Client: A leucine on one helix of the target, the aspartate carbamoyltransferase regulatory chain, sits amid a cluster of side chains from my minibinder.

The target is: MSELKVKAIKDGTVIDHIPAGKGLKVIDILHLNRSNGVLLLASNVESGKLGRKDIVKVEDRFLDEDEVNRIALIAPSATVNIVKDYRVVEKFKVRIPDEITGILRCANPNCVSNHEYTVPRFHVLSRNPLKVRCHYCERTMEGEEITNNL

The starting binder is: GLSREELLEMFREFLEEMEEEFGDDDLNFDSFNVENYSLPTPESDDEEPATLTIGDETFTAPASSVAILRATSDGDSMLLMLIVNDDDDAARSQ

The two are predicted to dock like this:
């Protein structure tokens, strides 16, 4: 029997308080399935704060604030824990950044960003209410235009 | 590769770590009935990807790199997924 290579994560990132059902999208947006090492997802876990949540743990990957903020629109409740030597050394909540990339599609079907080779980019005009402007075609979006295009 | 009991221990440790370190209420994992959906296989045979769908999201990865377990208890259901991208996997020839 070869040595078990999957064990408690000494170094990595834990993303907690993901809305239930969104954990796979978080993995996709952050490209966590391409990491060397262990990726764990627990989906539909009981949570006192959310009722139900998803949790993601990735070994040997240390996400920074800019990376994790890309999921802020789908996982606004998420908290990120950076673990080193089996200890949480940094903890922060996701927040909506000044630019949103990759997660939101432009509502203009003719926008270049709806092509496979162009990453969507939006400038945040306001946060309350949330209003954004596409980097490429300058289409503004708010309300259901945002939620329907996630 | 990993046995079912090794996978269950890993997920139990993961959930216990979340309870201890982060303060959330966790389920008693030992009360769940656990089913295997997919276990890592040697890459020598099949390139068919493993697919997991939760809600309207679909995840795809090489079947040899994914283990998926479903844990159920009295109306509660939890999906547990492990992805291992490591050359040290015993199921892989060196």
């Amino acid at each position: 029997m070869s040595e078990l290579k999957v064990k408690a994560i000494k170094d990595g990132t834990v993303i907690d308080h993901i809305p239930a059902g969104k954990g796979l999208k978080v993995i996709d947006i952050l490209h966590l399935n391409r990491s060397n090492g262990v990726l764990l997802l627990a989906s539909n876990v009981e949570s006192g704060k959310l009722g139900r949540k998803d949790i993601v743990k990735v070994e040997d990957r240390f996400l920074d604030e800019d990376e994790v903020n890309r999921i802020a629109l789908i996982a606004p409740s998420a908290t990120v824990n950076i673990v080193k030597d089996y200890r949480v050394v940094e903890k922060f909540k996701v927040r909506i950044p000044d630019e949103i990339t990759g997660i939101l599609r432009c509502a203009n079907p003719n926008c270049v960003s709806n092509h496979e080779y162009t990453v969507p980019r939006f400038h945040v005009l306001s946060r309350n209410p949330l209003k954004v402007r596409c980097h490429y075609c300058e289409r503004t979006m708010e309300g259901e235009e945002i939620t329907n295009n996630l | 590769g990993l046995s079912r009991e090794e996978l269950l221990e890993m997920f139990r440790e993961f959930l216990e770590e979340m309870e201890e370190e982060f303060g959330d209420d966790d389920l008693n994992f030992d009360s769940f009935n656990v089913e295997n959906y997919s276990l890592p296989t040697p890459e020598s045979d099949d390139e068919e990807p493993a697919t997991l769908t939760i809600g309207d999201e679909t995840f795809t990865a090489p079947a040899s790199s994914v283990a998926i377990l479903r844990a159920t208890s009295d109306g509660d259901s939890m999906l547990l997924m492990l992805i291992v991208n490591d050359d040290d996997d015993a199921a892989r020839s060196q």

How do they fit together?

Consultant: That leucine is the target's Leu24. Beside it, the binder's fifth strand pairs with the target strand at Leu39, Leu41 and Ser43, while the binder's first helix lays Phe14, Met18 and Phe22 across the target's sheet. All structures and binding outcomes here are computer predictions, not measurements.

Client: The first trial is Asn85Arg, in a loop where the asparagine hydrogen-bonds to the backbone of target Asn33 and Ser35. What happens?

Consultant: It outperforms the start in silico and becomes the baseline. Arginine keeps those bonds and also lies against target Asn36 and Gly37. Its longer reach may help, though the binder shifts position too.

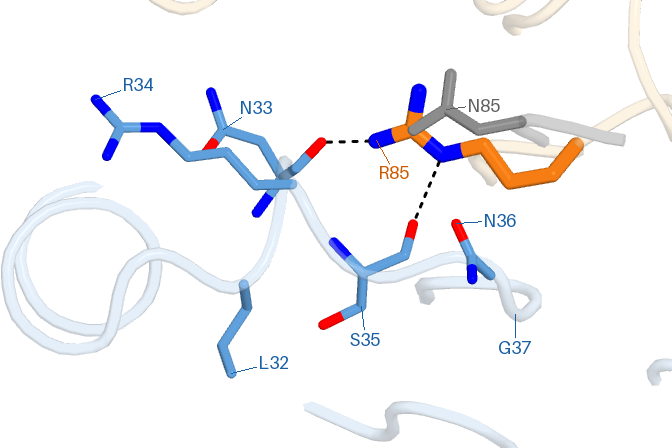
Asn85Arg beside target Asn33 to Gly37, with the old side chain gray, the new one orange and target residues blue. Only one of the repeated predictions is pictured each time, with dashes for its possible hydrogen bonds; some don't hold up in repeat predictions, and the text doesn't count them.

Client: What about Met18Lys, Leu52Gly, Ile54Val and Phe59Leu? Met18 touches target Val14, Asp16 and Ile55, and the others, on the second and third strands, all meet target Leu24.

Consultant: The modelled interaction gets far weaker, so the baseline stays. No reliable bound arrangement emerges. Burying a lysine or thinning the cover over Leu24 could each be responsible.

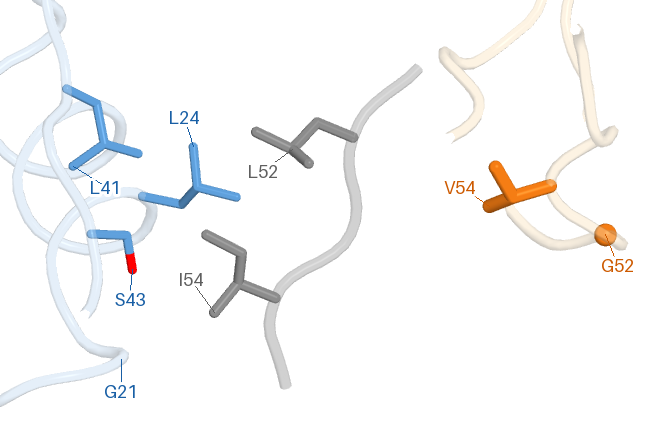
Ile54Val and Leu52Gly, overlaid on the earlier pose, near target Gly21, Leu24, Leu41 and Ser43.

Client: And Leu52Arg alone, replacing a side chain that rests on target Leu24?

Consultant: It underperforms badly in silico and is dropped. The binder cannot be placed with confidence, but a long, charged residue plausibly suits this nonpolar patch poorly.

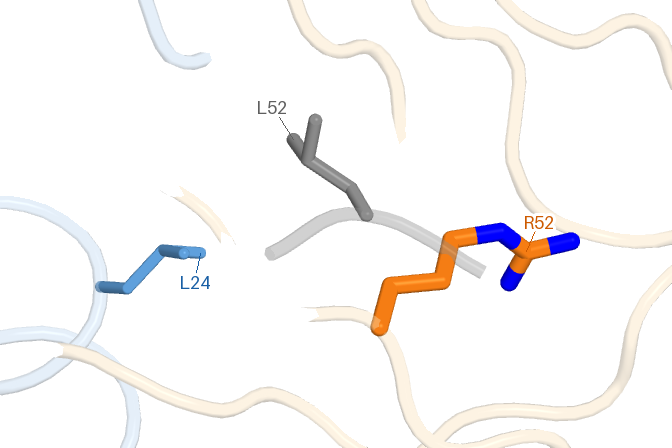
Leu52Arg next to target Leu24.

Client: Asp26Asn changes a loop residue that only grazes target Glu46 to Lys49. Does it matter?

Consultant: The modelled interaction is essentially unchanged, and Asp26 stays. The asparagine settles against target Glu46, but removing a negative charge near that glutamate brings no evident benefit.

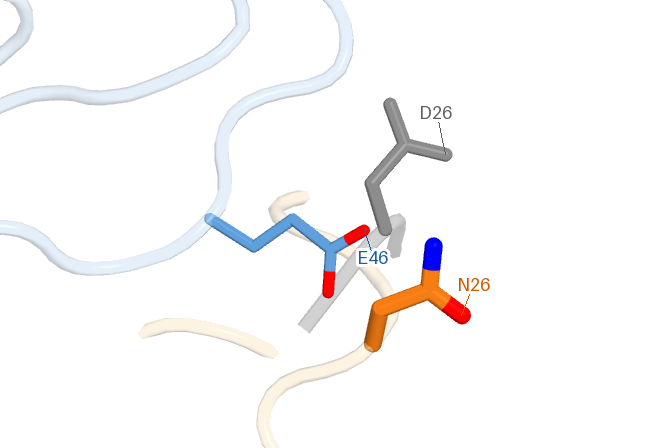
Asp26Asn by target Glu46, with the old binder overlaid on the new pose.

Client: Next come Phe22Met, Met78Leu, Leu79Tyr and Leu82Lys. Phe22 covers target Val14, Asn81, Val83 and Val88. On the fifth strand, Met78 meets target Val45, Leu79 pairs with target Ser43, and Leu82 touches target Val6 and Leu40.

Consultant: This set underperforms by a wide margin in silico and is discarded. The binder shifts, Met22 reaches only target Val14 and Asp16, Tyr79 loses the backbone pairing, and Lys82 moves to target Val38. Leu78 gains neighbours, but disrupted packing and strand pairing probably outweigh that.

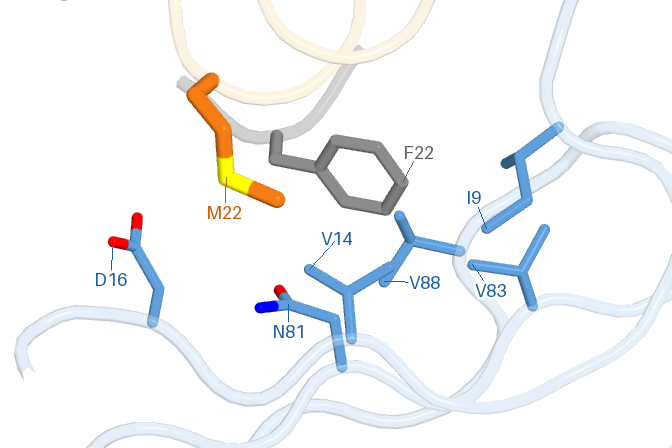
Phe22Met among target Val14, Asp16, Asn81, Val83 and Val88.

Client: How about Leu52Ile, Ile54Asp, Leu80Phe and Arg85Asn? On the target, Leu24 meets the first two, Gly21 also meets the second, Leu40 meets the third, and the stretch from Asn33 to Gly37 holds the arginine.

Consultant: The modelled interaction is much weaker, and none is kept. Ile52 loses steady contact, Phe80 only skims the target, and Asn85 retains just the bond to target Ser35. The binder's Asp54 hydrogen-bonds to target Ser43 but lies near the target's own Asp54, so repulsion may add to the lost packing.

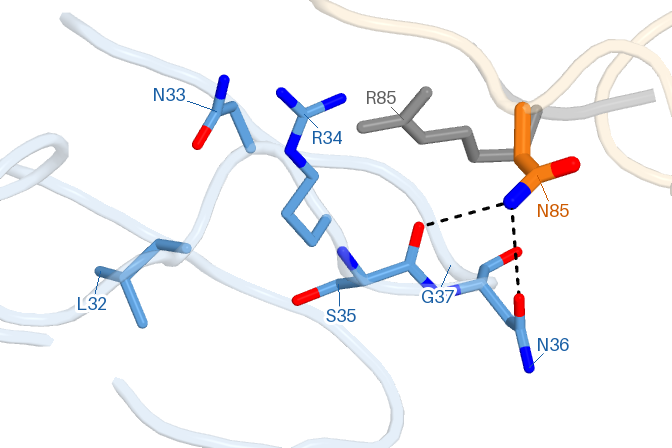
Arg85Asn alongside target Asn33 to Gly37.

Client: Now take Leu52Val, Ser77Pro, Leu82Ile and Asp88Glu. Leu52 touches target Leu24, Ser77 has a backbone hydrogen bond with target Asn44, and Leu82 meets target Val6 and Leu40. Asp88, in the second helix, has no stable partner.

Consultant: Together they outperform the baseline in silico, and all four carry forward. Ile82 adds target Leu4, Pro77 keeps the Asn44 bond, and binder Ser73 gains a backbone hydrogen bond with target Arg52. Val52 hardly reaches Leu24, and Glu88 stays unengaged. Valine and isoleucine branch near the backbone and suit strands, which may help, but no mutation can be singled out.

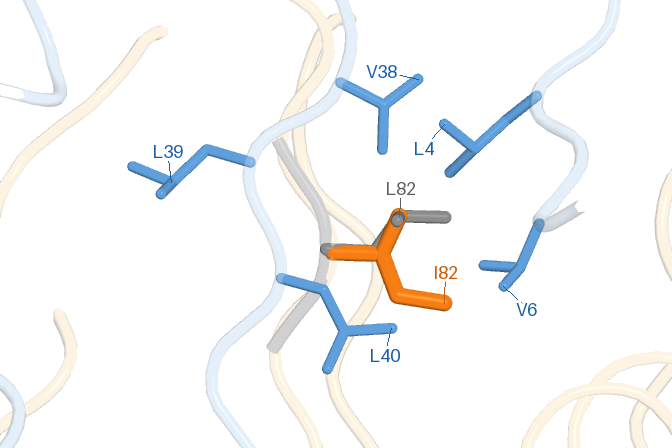
Leu82Ile with target Leu4, Val6 and Leu40.

Client: What does Ser64Arg do? That loop serine just brushes target Met1.

Consultant: It makes the modelled interaction far weaker and is set aside. There is no dependable pose, and so faint an original contact does not explain the loss.

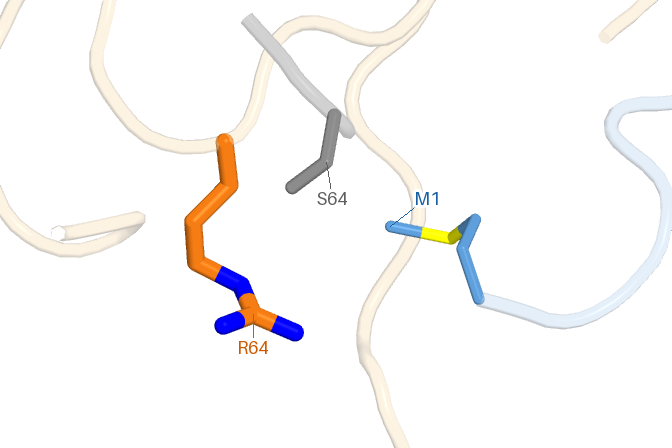
Ser64Arg, overlaid on the earlier pose, near target Met1.

Client: Consider Ile54Phe, Asp74Asn and Asp76Gln. Ile54 lies on target Gly21 and Leu24, Asp74 sits in a loop near the like-charged target Glu46, and Asp76 forms a salt bridge from the fifth strand to target Arg52.

Consultant: The modelled interaction gets stronger, making this the baseline. Phe54 lies against target Ser43 and Asn44, Asn74 hydrogen-bonds to Glu46, and Gln76 still touches Arg52 without the salt bridge. The ring's broad surface and the relief of charge repulsion may both contribute.

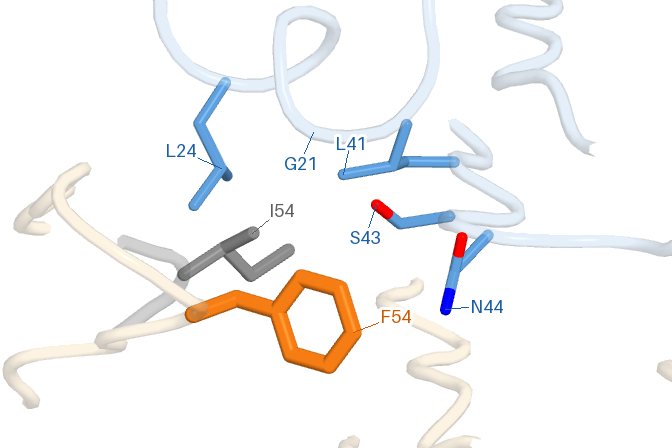
Ile54Phe amid target Gly21, Leu24, Ser43 and Asn44.

Client: And Thr58Ser, at a third-strand position with no lasting target contact?

Consultant: It performs about level in silico, so Thr58 remains. Serine barely reaches target Leu24, suggesting that this conservative swap lies at the margin of the interface.

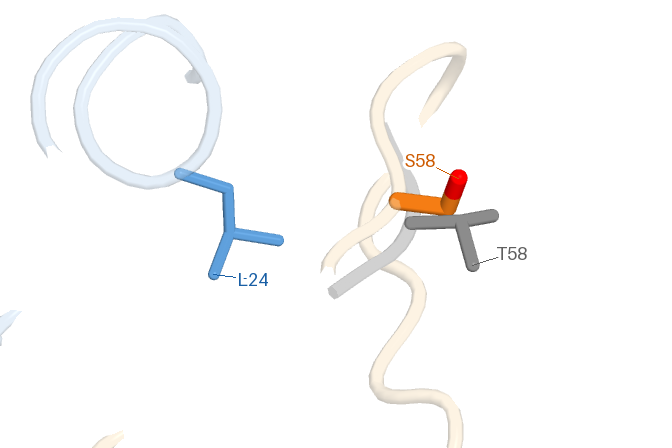
Thr58Ser near target Leu24.

Client: What of Met10Glu, Glu17Gln and Asp86Asn? In the first helix, Met10 touches target Val6, while Glu17 meets target Ala8, bonds to the backbone of target Ile9 and forms a salt bridge with target Lys57. Asp86, in a loop, has no steady contact.

Consultant: The variant underperforms heavily in silico and is not kept. Gln17 retains only Ala8, although Glu10 gains hydrogen bonds to the backbone of target Lys5 and Val6. Losing Glu17's polar anchors is a plausible cause, but it is not tested alone.

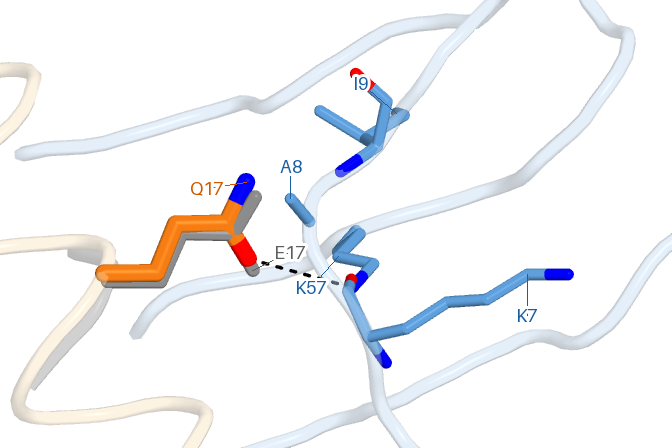
Glu17Gln with target Ala8, Ile9 and Lys57.

Client: Another trial combines Met10Glu, Glu13Asp, Phe54Asp and Ser73Thr. The old residues' target partners are, respectively, Val6, then Lys5 and Val6 faintly, then Ser43 and Asn44, then Arg52.

Consultant: The modelled interaction weakens, and the baseline holds. Glu10 still touches Val6, Asp13 disengages, and Thr73 loses the Arg52 bond. Binder Asp54 again bonds to Ser43 while approaching target Asp54, so trading a ring for a repelling charge may be part of the cost.

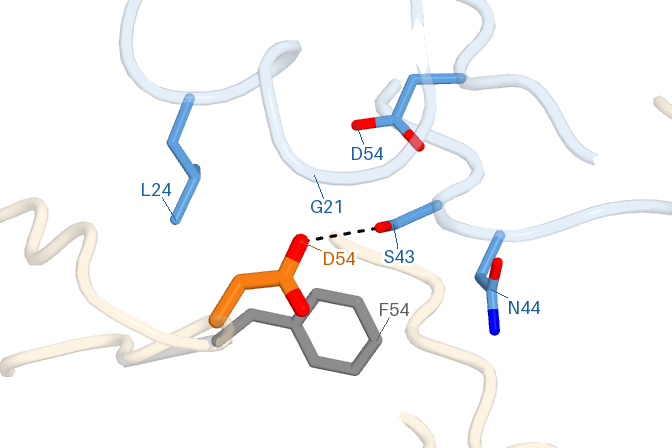
Phe54Asp near target Leu24, Ser43, Asn44 and Asp54.

Client: What if Phe54Leu is the only mutation, replacing the ring on target Ser43 and Asn44?

Consultant: That underperforms in silico, so Phe54 stays. Leucine touches target Gly21, Leu24 and Ser43 but misses Asn44. Binder Phe14 also loses target Leu41, and binder Phe59 loses target Ile27. This isolates position 54 and suggests that the ring's size or shape matters beyond being nonpolar.

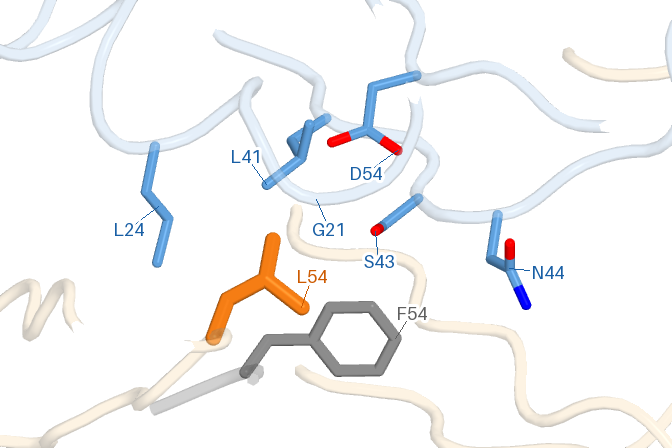
Phe54Leu among target Gly21, Leu24, Ser43 and Asn44.

Client: How do Phe22Lys, Phe54Met and Asn74Lys fare? Phe22 sits on the target's valine cluster, Phe54 on target Ser43 and Asn44, and Asn74 bonds to target Glu46.

Consultant: The modelled interaction becomes far weaker, and the baseline is unchanged. Lys22 and Lys74 form salt bridges with target Asp16 and Glu46, respectively. However, Lys22 leaves the valines and nears target Lys53, while Met54 misses Asn44. The new charge pairs apparently cannot repay the lost packing.

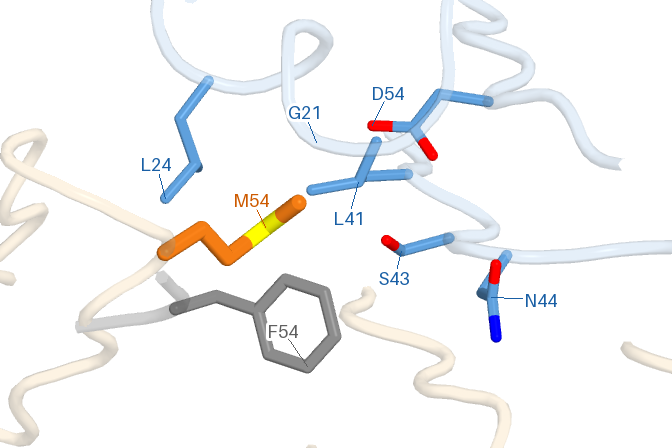
Phe54Met with target Gly21, Leu24, Leu41, Ser43 and Asn44.

Client: And Glu13Gly, Glu17Met, Phe22Leu and Phe54Leu? Glu13 grazes target Lys5 and Val6, Glu17 bonds to target Ile9 and Lys57, and the rings occupy those same two patches.

Consultant: They underperform in silico and are left behind. Met17 touches Ile9 and Lys57 without the polar bonds, Leu22 loses target Val83 and Val88, and Leu54 again misses Asn44. Phe54Leu is already costly alone, so the others' share is uncertain, though glycine could loosen the helix.

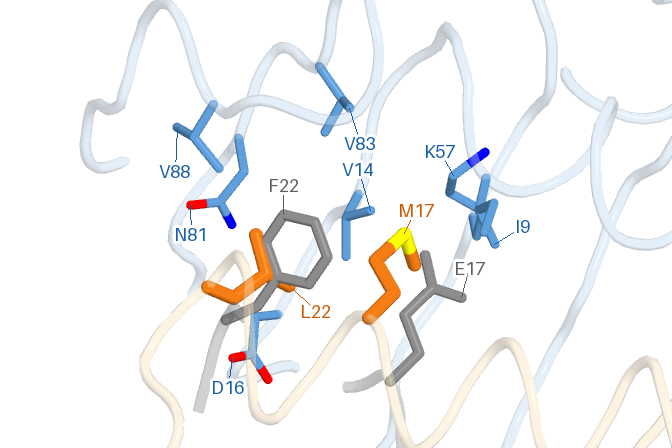
Phe22Leu and Glu17Met near target Ile9, Val14, Lys57, Asn81, Val83 and Val88.

Client: What about Ala63Phe, in a loop where the alanine makes no consistent target contact?

Consultant: It underperforms sharply in silico, and Ala63 is retained. Phenylalanine finds no steady partner either, so the contacts leave this unexplained.

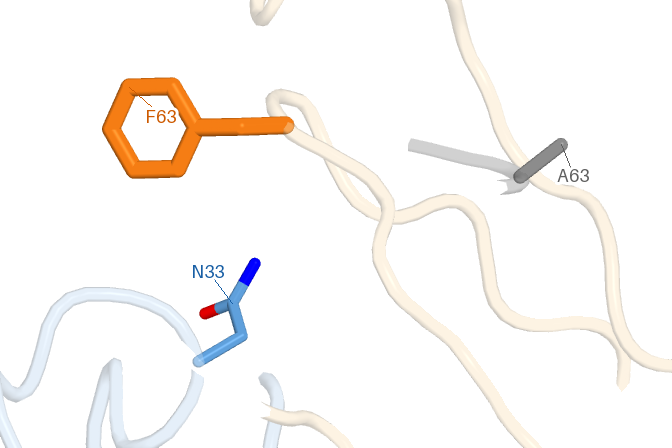
Ala63Phe and target Asn33, with the old binder overlaid on the new pose.

Client: Which design comes out best overall?

Consultant: The baseline from the ninth trial, which far outperforms the start in silico and has a confidently predicted interface. It carries Leu52Val, Ile54Phe, Asp74Asn, Asp76Gln, Ser77Pro, Leu82Ile, Asn85Arg and Asp88Glu.

Its sequence is: GLSREELLEMFREFLEEMEEEFGDDDLNFDSFNVENYSLPTPESDDEEPATVTFGDETFTAPASSVAILRATSNGQPMLLMIIVRDDEDAARSQ

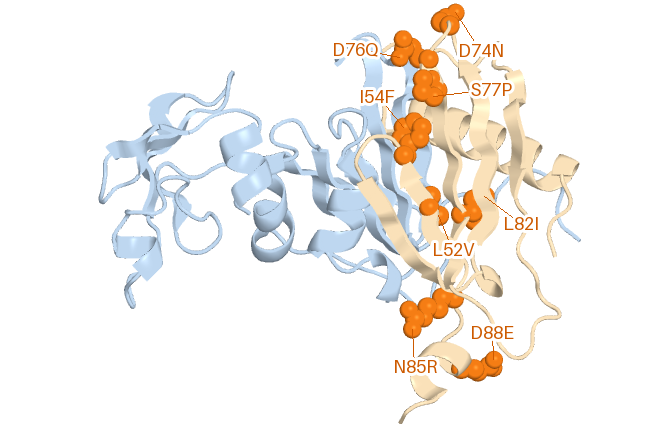
The whole final complex, with the target pale blue, the binder pale orange and side chains that differ from the start as orange spheres.

Client: So what does this target want from a binder?

Consultant: The predictions favor a strand whose positions 79, 81 and 83 pair with target Ser43, Leu41 and Leu39, beside a helix that covers the target's sheet with nonpolar Phe14, Met18 and Phe22. Binder Phe59 and Met81 shield target Leu24.

Single mutations support phenylalanine over leucine at binder position 54, and arginine over asparagine at 85. Evidence from combined mutations is less direct, but favors an aromatic ring at 22, glutamate at 17 facing target Lys57, a neutral hydrogen-bonding residue at 74 facing target Glu46, and branched nonpolar residues at 52 and 82.

The predictions disfavor charges at binder positions 18, 22, 52, 54 and 82, though only arginine at 52 is tested alone. They also disfavor the bulky replacements tried at loop positions 63 and 64, and salt bridges gained at the expense of nonpolar packing.